# Fitting a nanobody to a DUF1330 protein

The target is a DUF1330 domain-containing protein from Pseudomonadota bacteria. The binding site spans a loop and helix near its N terminus and a helical stretch near its C terminus, mixing hydrophobic side chains with charged ones.

Target sequence: MSEPYVVPEKEIFEQLMGMAKDHPVEMINLIKFNAQAKYEDGTVATGAEAYKTYSQNAAKFVEGVGGKVIWSGKPELTFIGPQDENWDLAFVVRYPNGQAFIDMVTNPEYIKVTKHRKAAVETSRLIRTKPAE

The binder is a 119-residue nanobody, which starts as: EVQLVESGGGLVQPGGSLTLSCAASGFTDSNEFMAWYRQAPGKKRELVAGIFRGSSIYYMDSVKGRFTISRDNAKNSVYLQMNSLRAEDTAVYYCATLFFYPGDIYMVWGQGTLVTVSS

This is the structural model for those sequences.
């Protein structure tokens, strides 16, 4: 069974807050949806529907810090990796610097919309990269 | 239920100092990050400073060198020492904590304390 990586652990959040903030970052996203969204209030939706709701509500916060989706794709095959690992969505968001990403994820209005992502996501990867020249 | 109570706000002249306090009750071991946010009129609430239980500290750029965050884990309290205050520091200051549970993160807020920097 895959481990549910939905939200950052406290130690990784602490590490992020201390990392260099003076260069662009590109955040690699891999998302696997729940079949049924797991809303605490019992709202009925698929994981994909809940993630779409999250994406729609989150877009202004990404844009508000200068972030932009620079690549997206539909995963079709994990050619190298665990045999049971299947991703539903893959994309990359570029932020102008590390501070922009920190500003977004610590924005209380953004945090309110993450309930949709929490409901939608079975597991995920969110990997900070420094863009290659 | 976790509750956060701020105190120490007030009216101060530019260049002055204030100390904000936040007392927390109902804490669990999951309250790893305590923070001060502020909201000026017509602006979004922004993270000013934060402190982790292990003593790692974050400051927004505009307050570095002027503000000092500290915590007293025995008293479940967090403090913000604000020195060299400027008119642009005028805001309602909120104590907040992020709770990290397996599979969940959420915020708890205090009621806010007003800081006015005015000549």
């Amino acid at each position: 069974m895959s481990e549910p990586y939905v939200v950052p652990e406290k130690e990784i959040f602490e590490q992020l807050m201390g990392m260099a903030k003076d260069h662009p970052v590109e955040m690699i996203n891999l998302i696997k949806f729940n079949a049924q969204a797991k809303y605490e209030d019992g709202t009925v939706a698929t994981g994909a529907e809940a993630y779409k709701t999250y994406s729609q509500n989150a877009a202004k916060f990404v844009e508000g810090v200068g972030g932009k989706v620079i690549w997206s794709g539909k995963p079709e095959l994990t050619f190298i990796g665990p045999q049971d690992e299947n991703w539903d969505l893959a994309f990359v968001v570029r932020y102008p610097n590390g501070q922009a990403f920190i500003d977004m994820v610590t924005n209380p209005e953004y945090i309110k919309v993450t309930k949709h992502r929490k409901a939608a996501v079975e597991t995920s990867r969110l990997i900070r990269t420094k863009p290659a020249e | 239920e976790v509750q956060l109570v701020e105190s120490g706000g007030g009216l101060v002249q530019p260049g002055g100092s204030l100390t904000l306090s936040c007392a927390a009750s109902g804490f669990t071991d999951s309250n790893e990050f305590m923070a001060w946010y502020r909201q000026a009129p017509g602006k979004k609430r922004e993270l000013v400073a934060g402190i982790f239980r292990g003593s790692s500290i974050y400051y927004m750029d505009s307050v570095k060198g002027r503000f000092t965050i500290s915590r007293d884990n025995a008293k479940n309290s967090v403090y913000l020492q604000m020195n060299s205050l400027r008119a642009e520091d005028t805001a309602v200051y909120y104590c907040a904590t992020l709770f990290f549970y397996p599979g969940d993160i959420y915020m708890v807020w205090g009621q806010g304390t007003l800081v006015t920097v005015s000549s």

Residues are numbered sequentially along each chain, not by an antibody scheme. All structures and outcomes here are computed, not measured. Each trial adds mutations to the parent, the best design so far, and is compared with it.

## CDR3 and the target's N-terminal loop

What do leucine in place of Gly103 and glutamine in place of Asp104 do to the binder's predicted affinity? Nothing meaningful, so the parent stays. In CDR3, the third binding loop, Leu103 reaches target Pro4 and Val6, which glycine does not. Gln104 still rests against target Lys118, giving up a salt bridge to it but also removing a negative charge near target Glu40. Gains and losses may cancel.

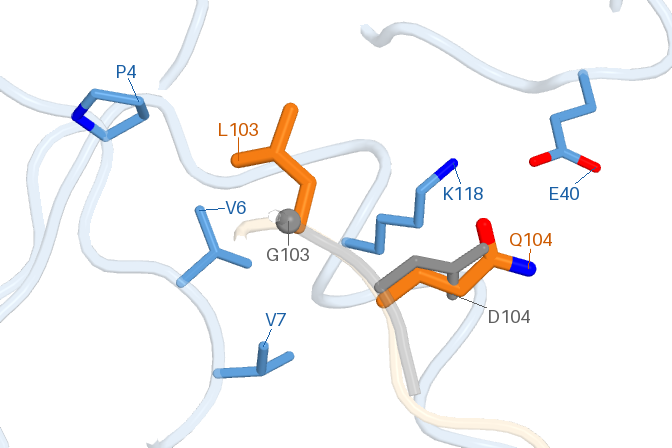
Leucine in place of Gly103 and glutamine in place of Asp104, with old side chains gray, new ones orange, and target Pro4, Val6, Glu40 and Lys118 blue. Only one of the repeated predictions is pictured each time, with dashes for its possible hydrogen bonds; the text counts only contacts that most of the models share.

With aspartate in place of Asn31 and lysine in place of Gly103, is the binder predicted to bind better, worse or the same? Better, and this becomes the parent. Lys103 lies against target Pro4 and Val6, plausibly using the hydrocarbon part of its side chain. Position 31, in CDR1, has no lasting contact before or after. Since leucine reaches the same residues, that packing alone does not explain the gain.

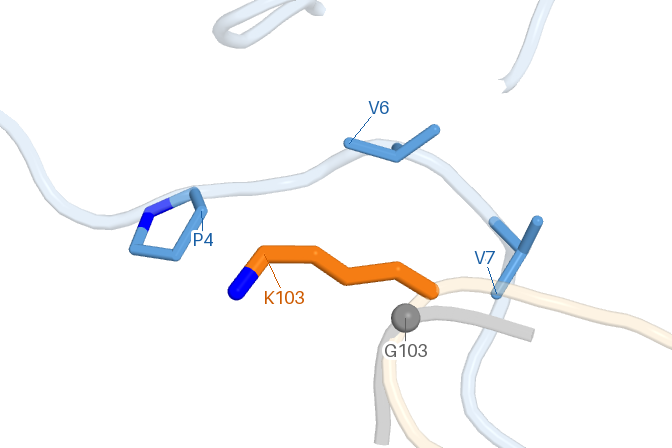
Lysine in place of Gly103, beside target Pro4, Val6 and Val7.

## The loops facing the target's helices

Is tyrosine in place of Asp31, with phenylalanine in place of Tyr58, a predicted gain in affinity? No, it is a large loss. In the parent, Tyr58 of CDR2 sits against target Met17, Lys21 and Ile102 and hydrogen-bonds to Gln99. Phenylalanine lacks the hydroxyl for that bond. The variant cannot be placed reliably on the target, however, and either mutation could be responsible.

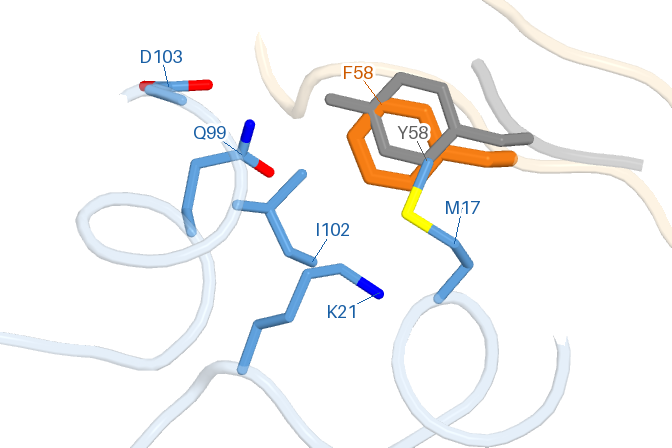
Phenylalanine in place of Tyr58, near target Met17, Lys21, Gln99 and Ile102.

What do tyrosine in place of Asp31 and tryptophan in place of Met107 do to modelled affinity? They lower it sharply, leaving no dependable binding arrangement. The parent's Met107, in CDR3, fits against target Pro108 and Ile111, where tryptophan may be too bulky. Tyr31 appears in both this trial and the previous one, so it remains a suspect too.

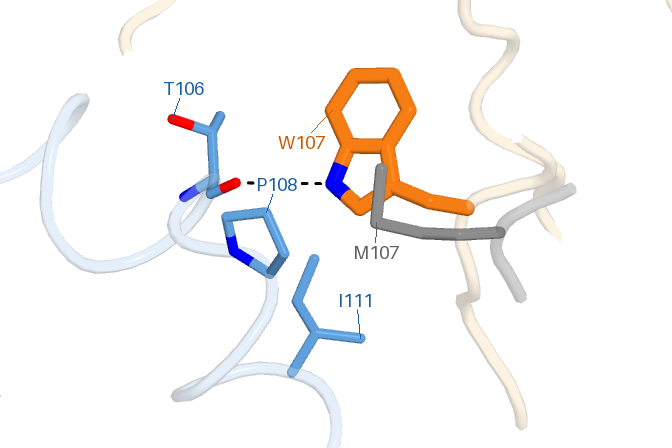
Tryptophan in place of Met107, near target Thr106, Pro108 and Ile111.

With glutamate in place of both Phe100 and Asp104, is predicted binding better, worse or the same? Far worse, and the binder's position becomes uncertain. The parent's Phe100, in CDR3, lies against target Lys10 and Phe13, so glutamate would put a charge where a nonpolar ring sits. That seems more disruptive than lengthening the acid that pairs with target Lys118, though the two are not tested separately.

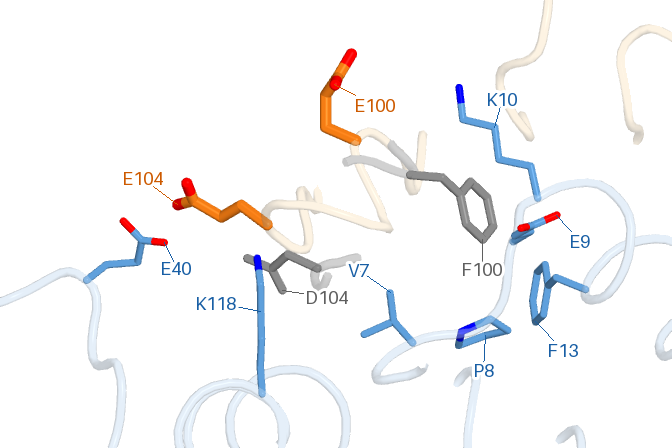
Glutamate in place of both Phe100 and Asp104, with target Lys10, Phe13, Glu40 and Lys118.

Do valine in place of Ser30, aspartate in place of Ser56 and asparagine in place of Tyr101 bring a predicted gain? No, expected affinity falls steeply, and no trustworthy complex emerges. Binder positions 30 and 101 have little or no contact in the parent, whereas Ser56 of CDR2 hydrogen-bonds to target Glu14. Aspartate would face that acid with another, making repulsion a reasonable guess.

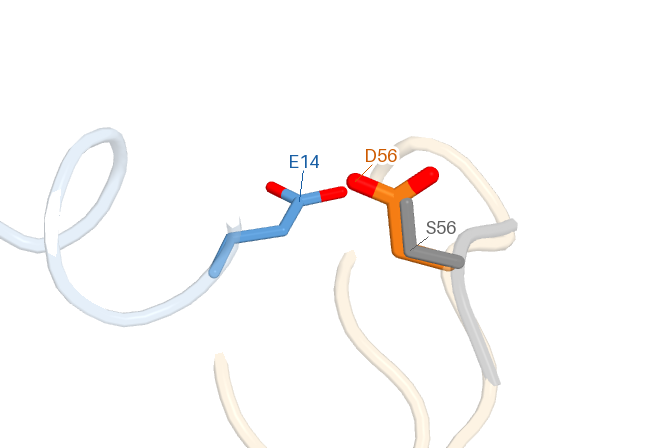
Aspartate in place of Ser56 beside target Glu14, with the variant laid onto the parent's pose.

What happens to predicted affinity with tryptophan in place of Phe33, isoleucine in place of Phe52 and methionine in place of Asp104? It drops a long way. In the parent, both rings touch target Phe13, Phe52 also covers target Glu14 and Met17, and Asp104 pairs with target Lys118. Reshaping both rings may spoil the fit against the helix, but the new complex is too uncertain to tell.

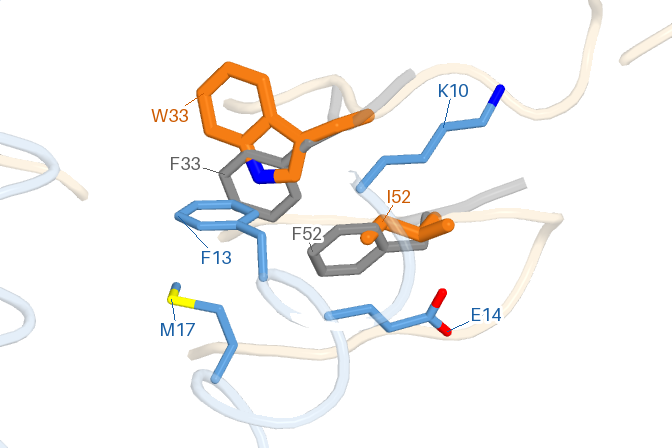
Tryptophan in place of Phe33 and isoleucine in place of Phe52, laid onto the parent's pose near target Lys10, Phe13, Glu14 and Met17.

## Around target Lys118 and Ile111

With aspartate in place of both Arg53 and Pro102, and glutamine in place of Asp104, is modelled binding better, worse or the same? Better, and all three mutations carry forward. Where proline has no steady contact, Asp102 makes a salt bridge and a backbone hydrogen bond to target Lys118, despite sitting near target Glu40. Gln104 gives up its position's salt bridge but stays against that lysine, joined by binder Lys103.

In effect the acid moves along CDR3, perhaps to a better spot. Binder Ile105 loses its hold on target Val7 and Pro8, and position 53 in CDR2 has no stable partner before or after.

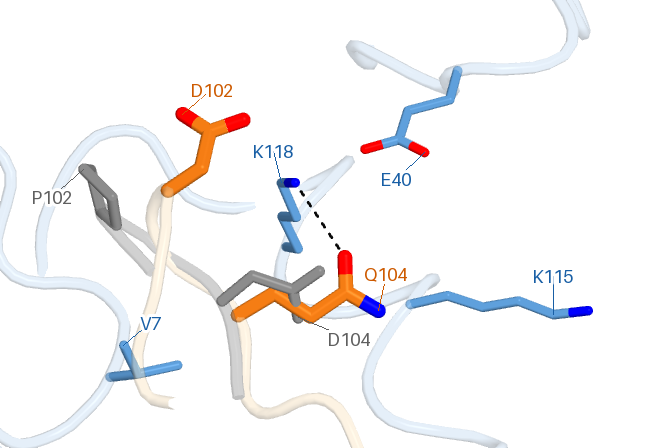
Aspartate in place of Pro102 and glutamine in place of Asp104, with target Val7, Glu40, Lys115 and Lys118.

Is methionine in place of Phe33, with isoleucine in place of Met107, a predicted gain in affinity? Yes, and this is the new parent. Met33 loses the ring's contact with target Phe13, while Ile107 keeps the contacts with target Pro108 and Ile111. Elsewhere, binder Asp53 gains a salt bridge to target Lys10, Ile105 returns to target Val7, and Tyr106 hydrogen-bonds to target Lys118. The loops may be settling differently, though neither mutation can take the credit alone.

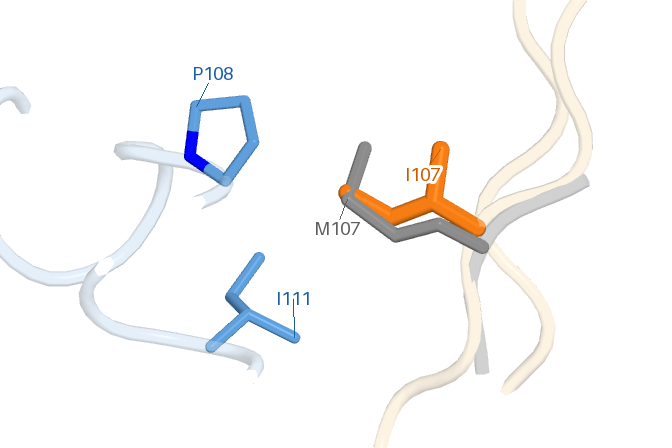
Isoleucine in place of Met107, beside target Pro108 and Ile111.

## CDR2 and the target's N-terminal helix

What do asparagine in place of Phe52, aspartate in place of Tyr59 and isoleucine in place of Lys103 do to computed affinity? They lower it greatly. Phe52 spans target Lys10, Phe13, Glu14 and Met17, but the small, polar asparagine holds only Glu14, with a hydrogen bond. Binder Asp53 and Ser56 also lose their partners. Ile103 trades target Pro4 for Val7, and position 59 only grazes target Lys21 either way, so the missing ring seems the likeliest cause.

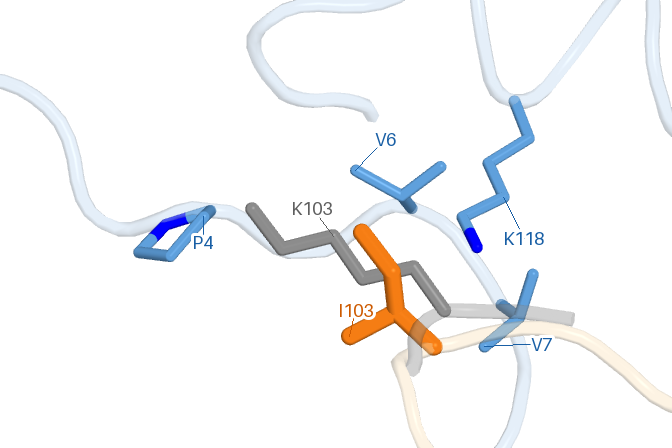
Isoleucine in place of Lys103, with target Pro4, Val6, Val7 and Lys118.

With tyrosine in place of Asp53 and threonine in place of Ser56, is predicted binding better, worse or the same? About the same, and the parent is kept. Threonine has a hydroxyl like serine's and preserves the hydrogen bond to target Glu14. The salt bridge to target Lys10 disappears, as does binder Tyr106's bond to target Lys118, suggesting that neither is essential.

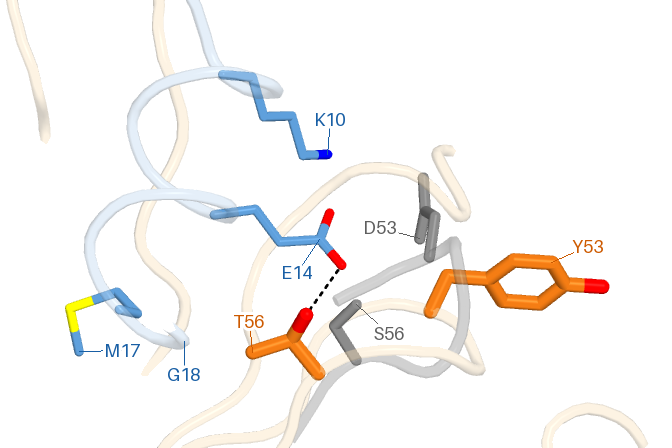
Tyrosine in place of Asp53 and threonine in place of Ser56, near target Lys10, Glu14 and Met17.

Do tyrosine in place of Ser30, phenylalanine in place of Tyr58 and leucine in place of Asp102 raise expected affinity? No, they reduce it severely. Phe58 still packs into its site but cannot hydrogen-bond to target Gln99. Leu102 keeps the backbone bond to target Lys118 without the salt bridge, and binder Lys103 and Tyr106 let go of that lysine. With position 30 still off the interface, the lost polar contacts probably matter most.

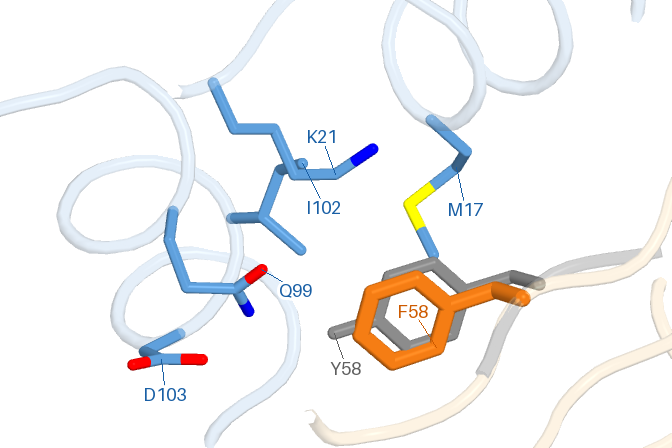
Phenylalanine in place of Tyr58, among target Met17, Lys21, Gln99 and Ile102.

What do tryptophan in place of Phe52, aspartate in place of Gln104 and valine in place of Ile107 do to predicted affinity? They lower it. Trp52 touches the same residues as phenylalanine, but the shorter Val107 keeps target Ile111 and loses Pro108. Asp104 takes over the salt bridge to target Lys118 from Asp102, and binder Lys103 leaves target Pro4 and Val6. The cost may therefore lie in CDR3 as much as in the larger ring.

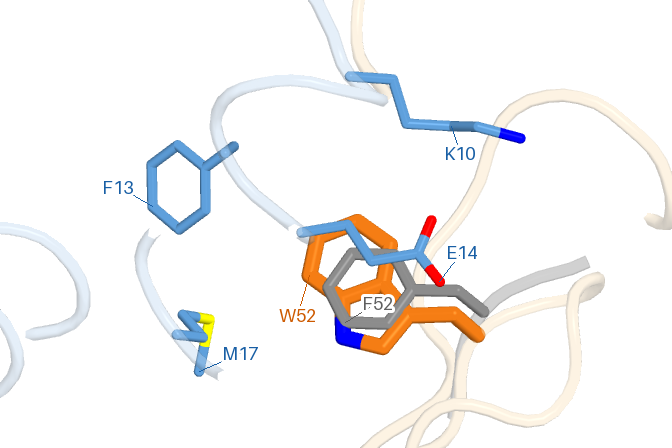
Tryptophan in place of Phe52, against target Lys10, Phe13, Glu14 and Met17.

## CDR3 between target Phe13 and Lys118

With tryptophan in place of Phe100 and glutamate in place of Gln104, is computed binding better, worse or the same? Much the same, so the parent stands. Trp100 retains target Lys10 and Phe13, adding contact with Glu9 and a hydrogen bond to the backbone of Pro8. Glu104 forms a salt bridge with target Lys118 but sits near target Glu40, and binder Tyr106 loses its hydrogen bond. Extra contacts need not add up to a gain.

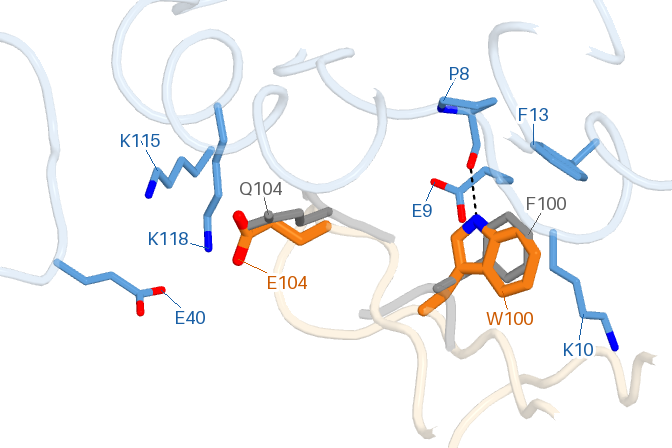
Tryptophan in place of Phe100 and glutamate in place of Gln104, with target Pro8, Glu9, Lys10, Phe13, Glu40 and Lys118.

Is leucine in place of Gln104, with proline in place of Tyr106, a predicted gain in affinity? No, the loss is large. Leu104 stays against target Lys118, while Pro106 loses tyrosine's hydrogen bond to it. Binder Ile105 shifts from target Val7 to Pro8, and Asp31 gains a salt bridge to target Lys10. Other variants lose the Tyr106 bond without harm, so proline may instead be distorting the CDR3 backbone.

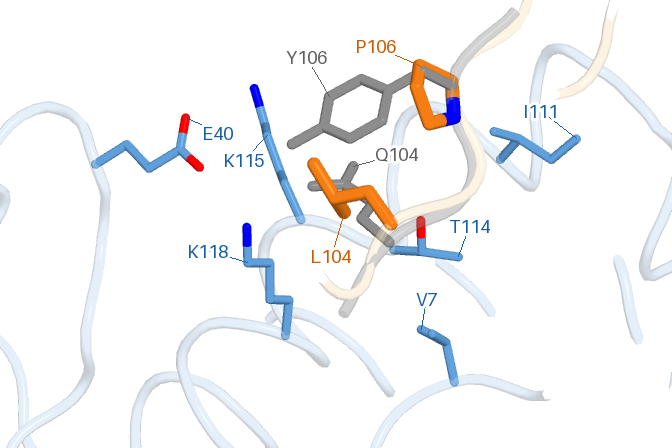
Leucine in place of Gln104 and proline in place of Tyr106, near target Val7, Ile111, Lys115 and Lys118.

What happens to modelled affinity with glutamate in place of Asp31, asparagine in place of Phe100 and isoleucine in place of Gln104? It falls. Asn100 gives up target Lys10 and Phe13 and merely brushes Val7, while binder positions 31 and 104 keep much the same contacts. Nearby, Lys103 shifts from target Pro4 to Val7, and binder Ile105 and Tyr106 lose contacts. The ring at 100 plausibly helps seat the whole loop.

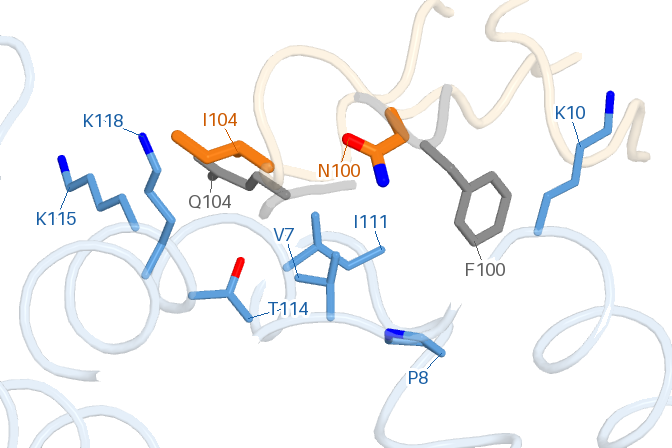
Asparagine in place of Phe100 and isoleucine in place of Gln104, with target Val7, Lys10 and Lys118.

With arginine in place of Phe100 and glutamate in place of Asp102, is predicted binding better, worse or the same? Worse. Arg100 leaves target Lys10 and Phe13 for packing on Val7, a salt bridge with Glu9 and a hydrogen bond to Pro8's backbone. Glu102 keeps the backbone bond to target Lys118 but loses the salt bridge, and binder Lys103, Ile105 and Tyr106 shed contacts. The new polar interactions apparently cannot make up for these losses.

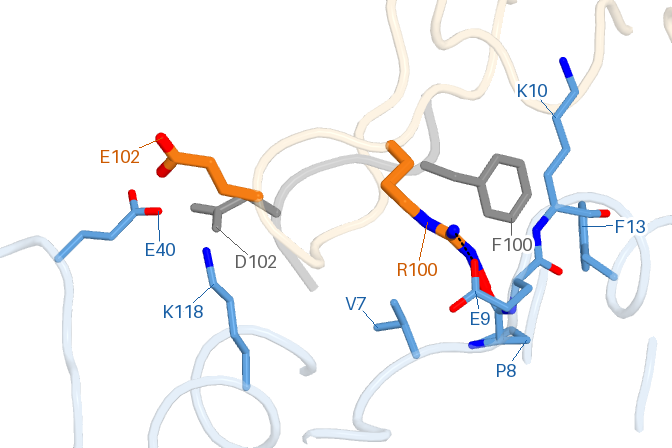
Arginine in place of Phe100 and glutamate in place of Asp102, with target Pro8, Glu9, Phe13, Glu40 and Lys118.

Do tyrosine in place of Phe52 and asparagine in place of Gln104 improve expected affinity? No, it drops sharply. Asn104 still touches target Lys118, but Tyr52 keeps only target Glu14, losing Lys10, Phe13 and Met17. Binder Asp53 and Ser56 also come away from the helix. Tyrosine adds just a hydroxyl, which this largely nonpolar patch may be unable to accommodate.

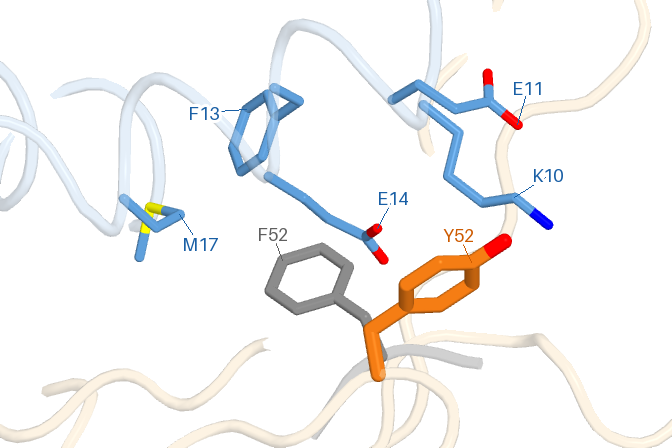
Tyrosine in place of Phe52, near target Lys10, Phe13, Glu14 and Met17.

## The whole interface

The best design carries Asp31, Met33, Asp53, Asp102, Lys103, Gln104 and Ile107. It is predicted to bind far better than the starting nanobody, and its interface is modelled with confidence.

Its sequence is: EVQLVESGGGLVQPGGSLTLSCAASGFTDSDEMMAWYRQAPGKKRELVAGIFDGSSIYYMDSVKGRFTISRDNAKNSVYLQMNSLRAEDTAVYYCATLFFYDKQIYIVWGQGTLVTVSS

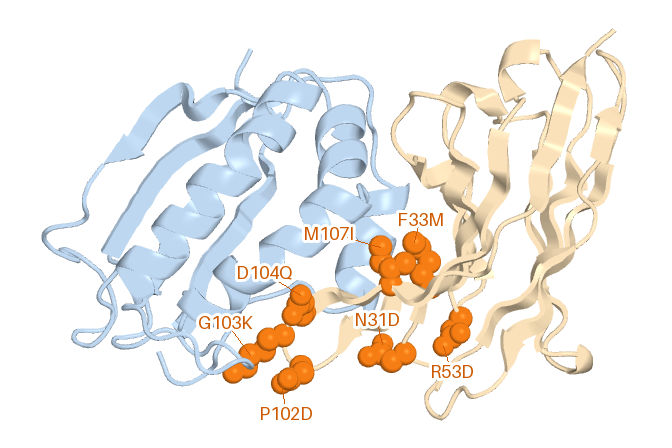
The final complex, with the target pale blue, the binder pale orange and side chains that differ from the start as orange spheres.

Because every trial combines mutations, what this target wants at any one position is an inference. Along its N-terminal helix, the predictions favor phenylalanine at binder position 52, an aromatic ring at 100, and serine or threonine at 56 to meet target Glu14. They also favor tyrosine at 58, whose hydroxyl can reach target Gln99.

In the rest of CDR3, they favor aspartate at 102 for target Lys118, lysine at 103 against target Pro4 and Val6, and a medium-sized hydrophobic residue such as isoleucine at 107 against target Pro108 and Ile111. Glutamine serves at 104, where a charge appears unnecessary. The binder's framework residues Tyr37, Leu47 and Trp109, never mutated here, cover target Thr106 and Pro108.

The predictions argue against replacing Phe52, even with another aromatic, and against a polar or charged residue at 100, an acid at 56 or proline at 106. Variants with tyrosine at 31, phenylalanine at 58, leucine or glutamate at 102, or tryptophan or valine at 107 are also predicted to bind less well.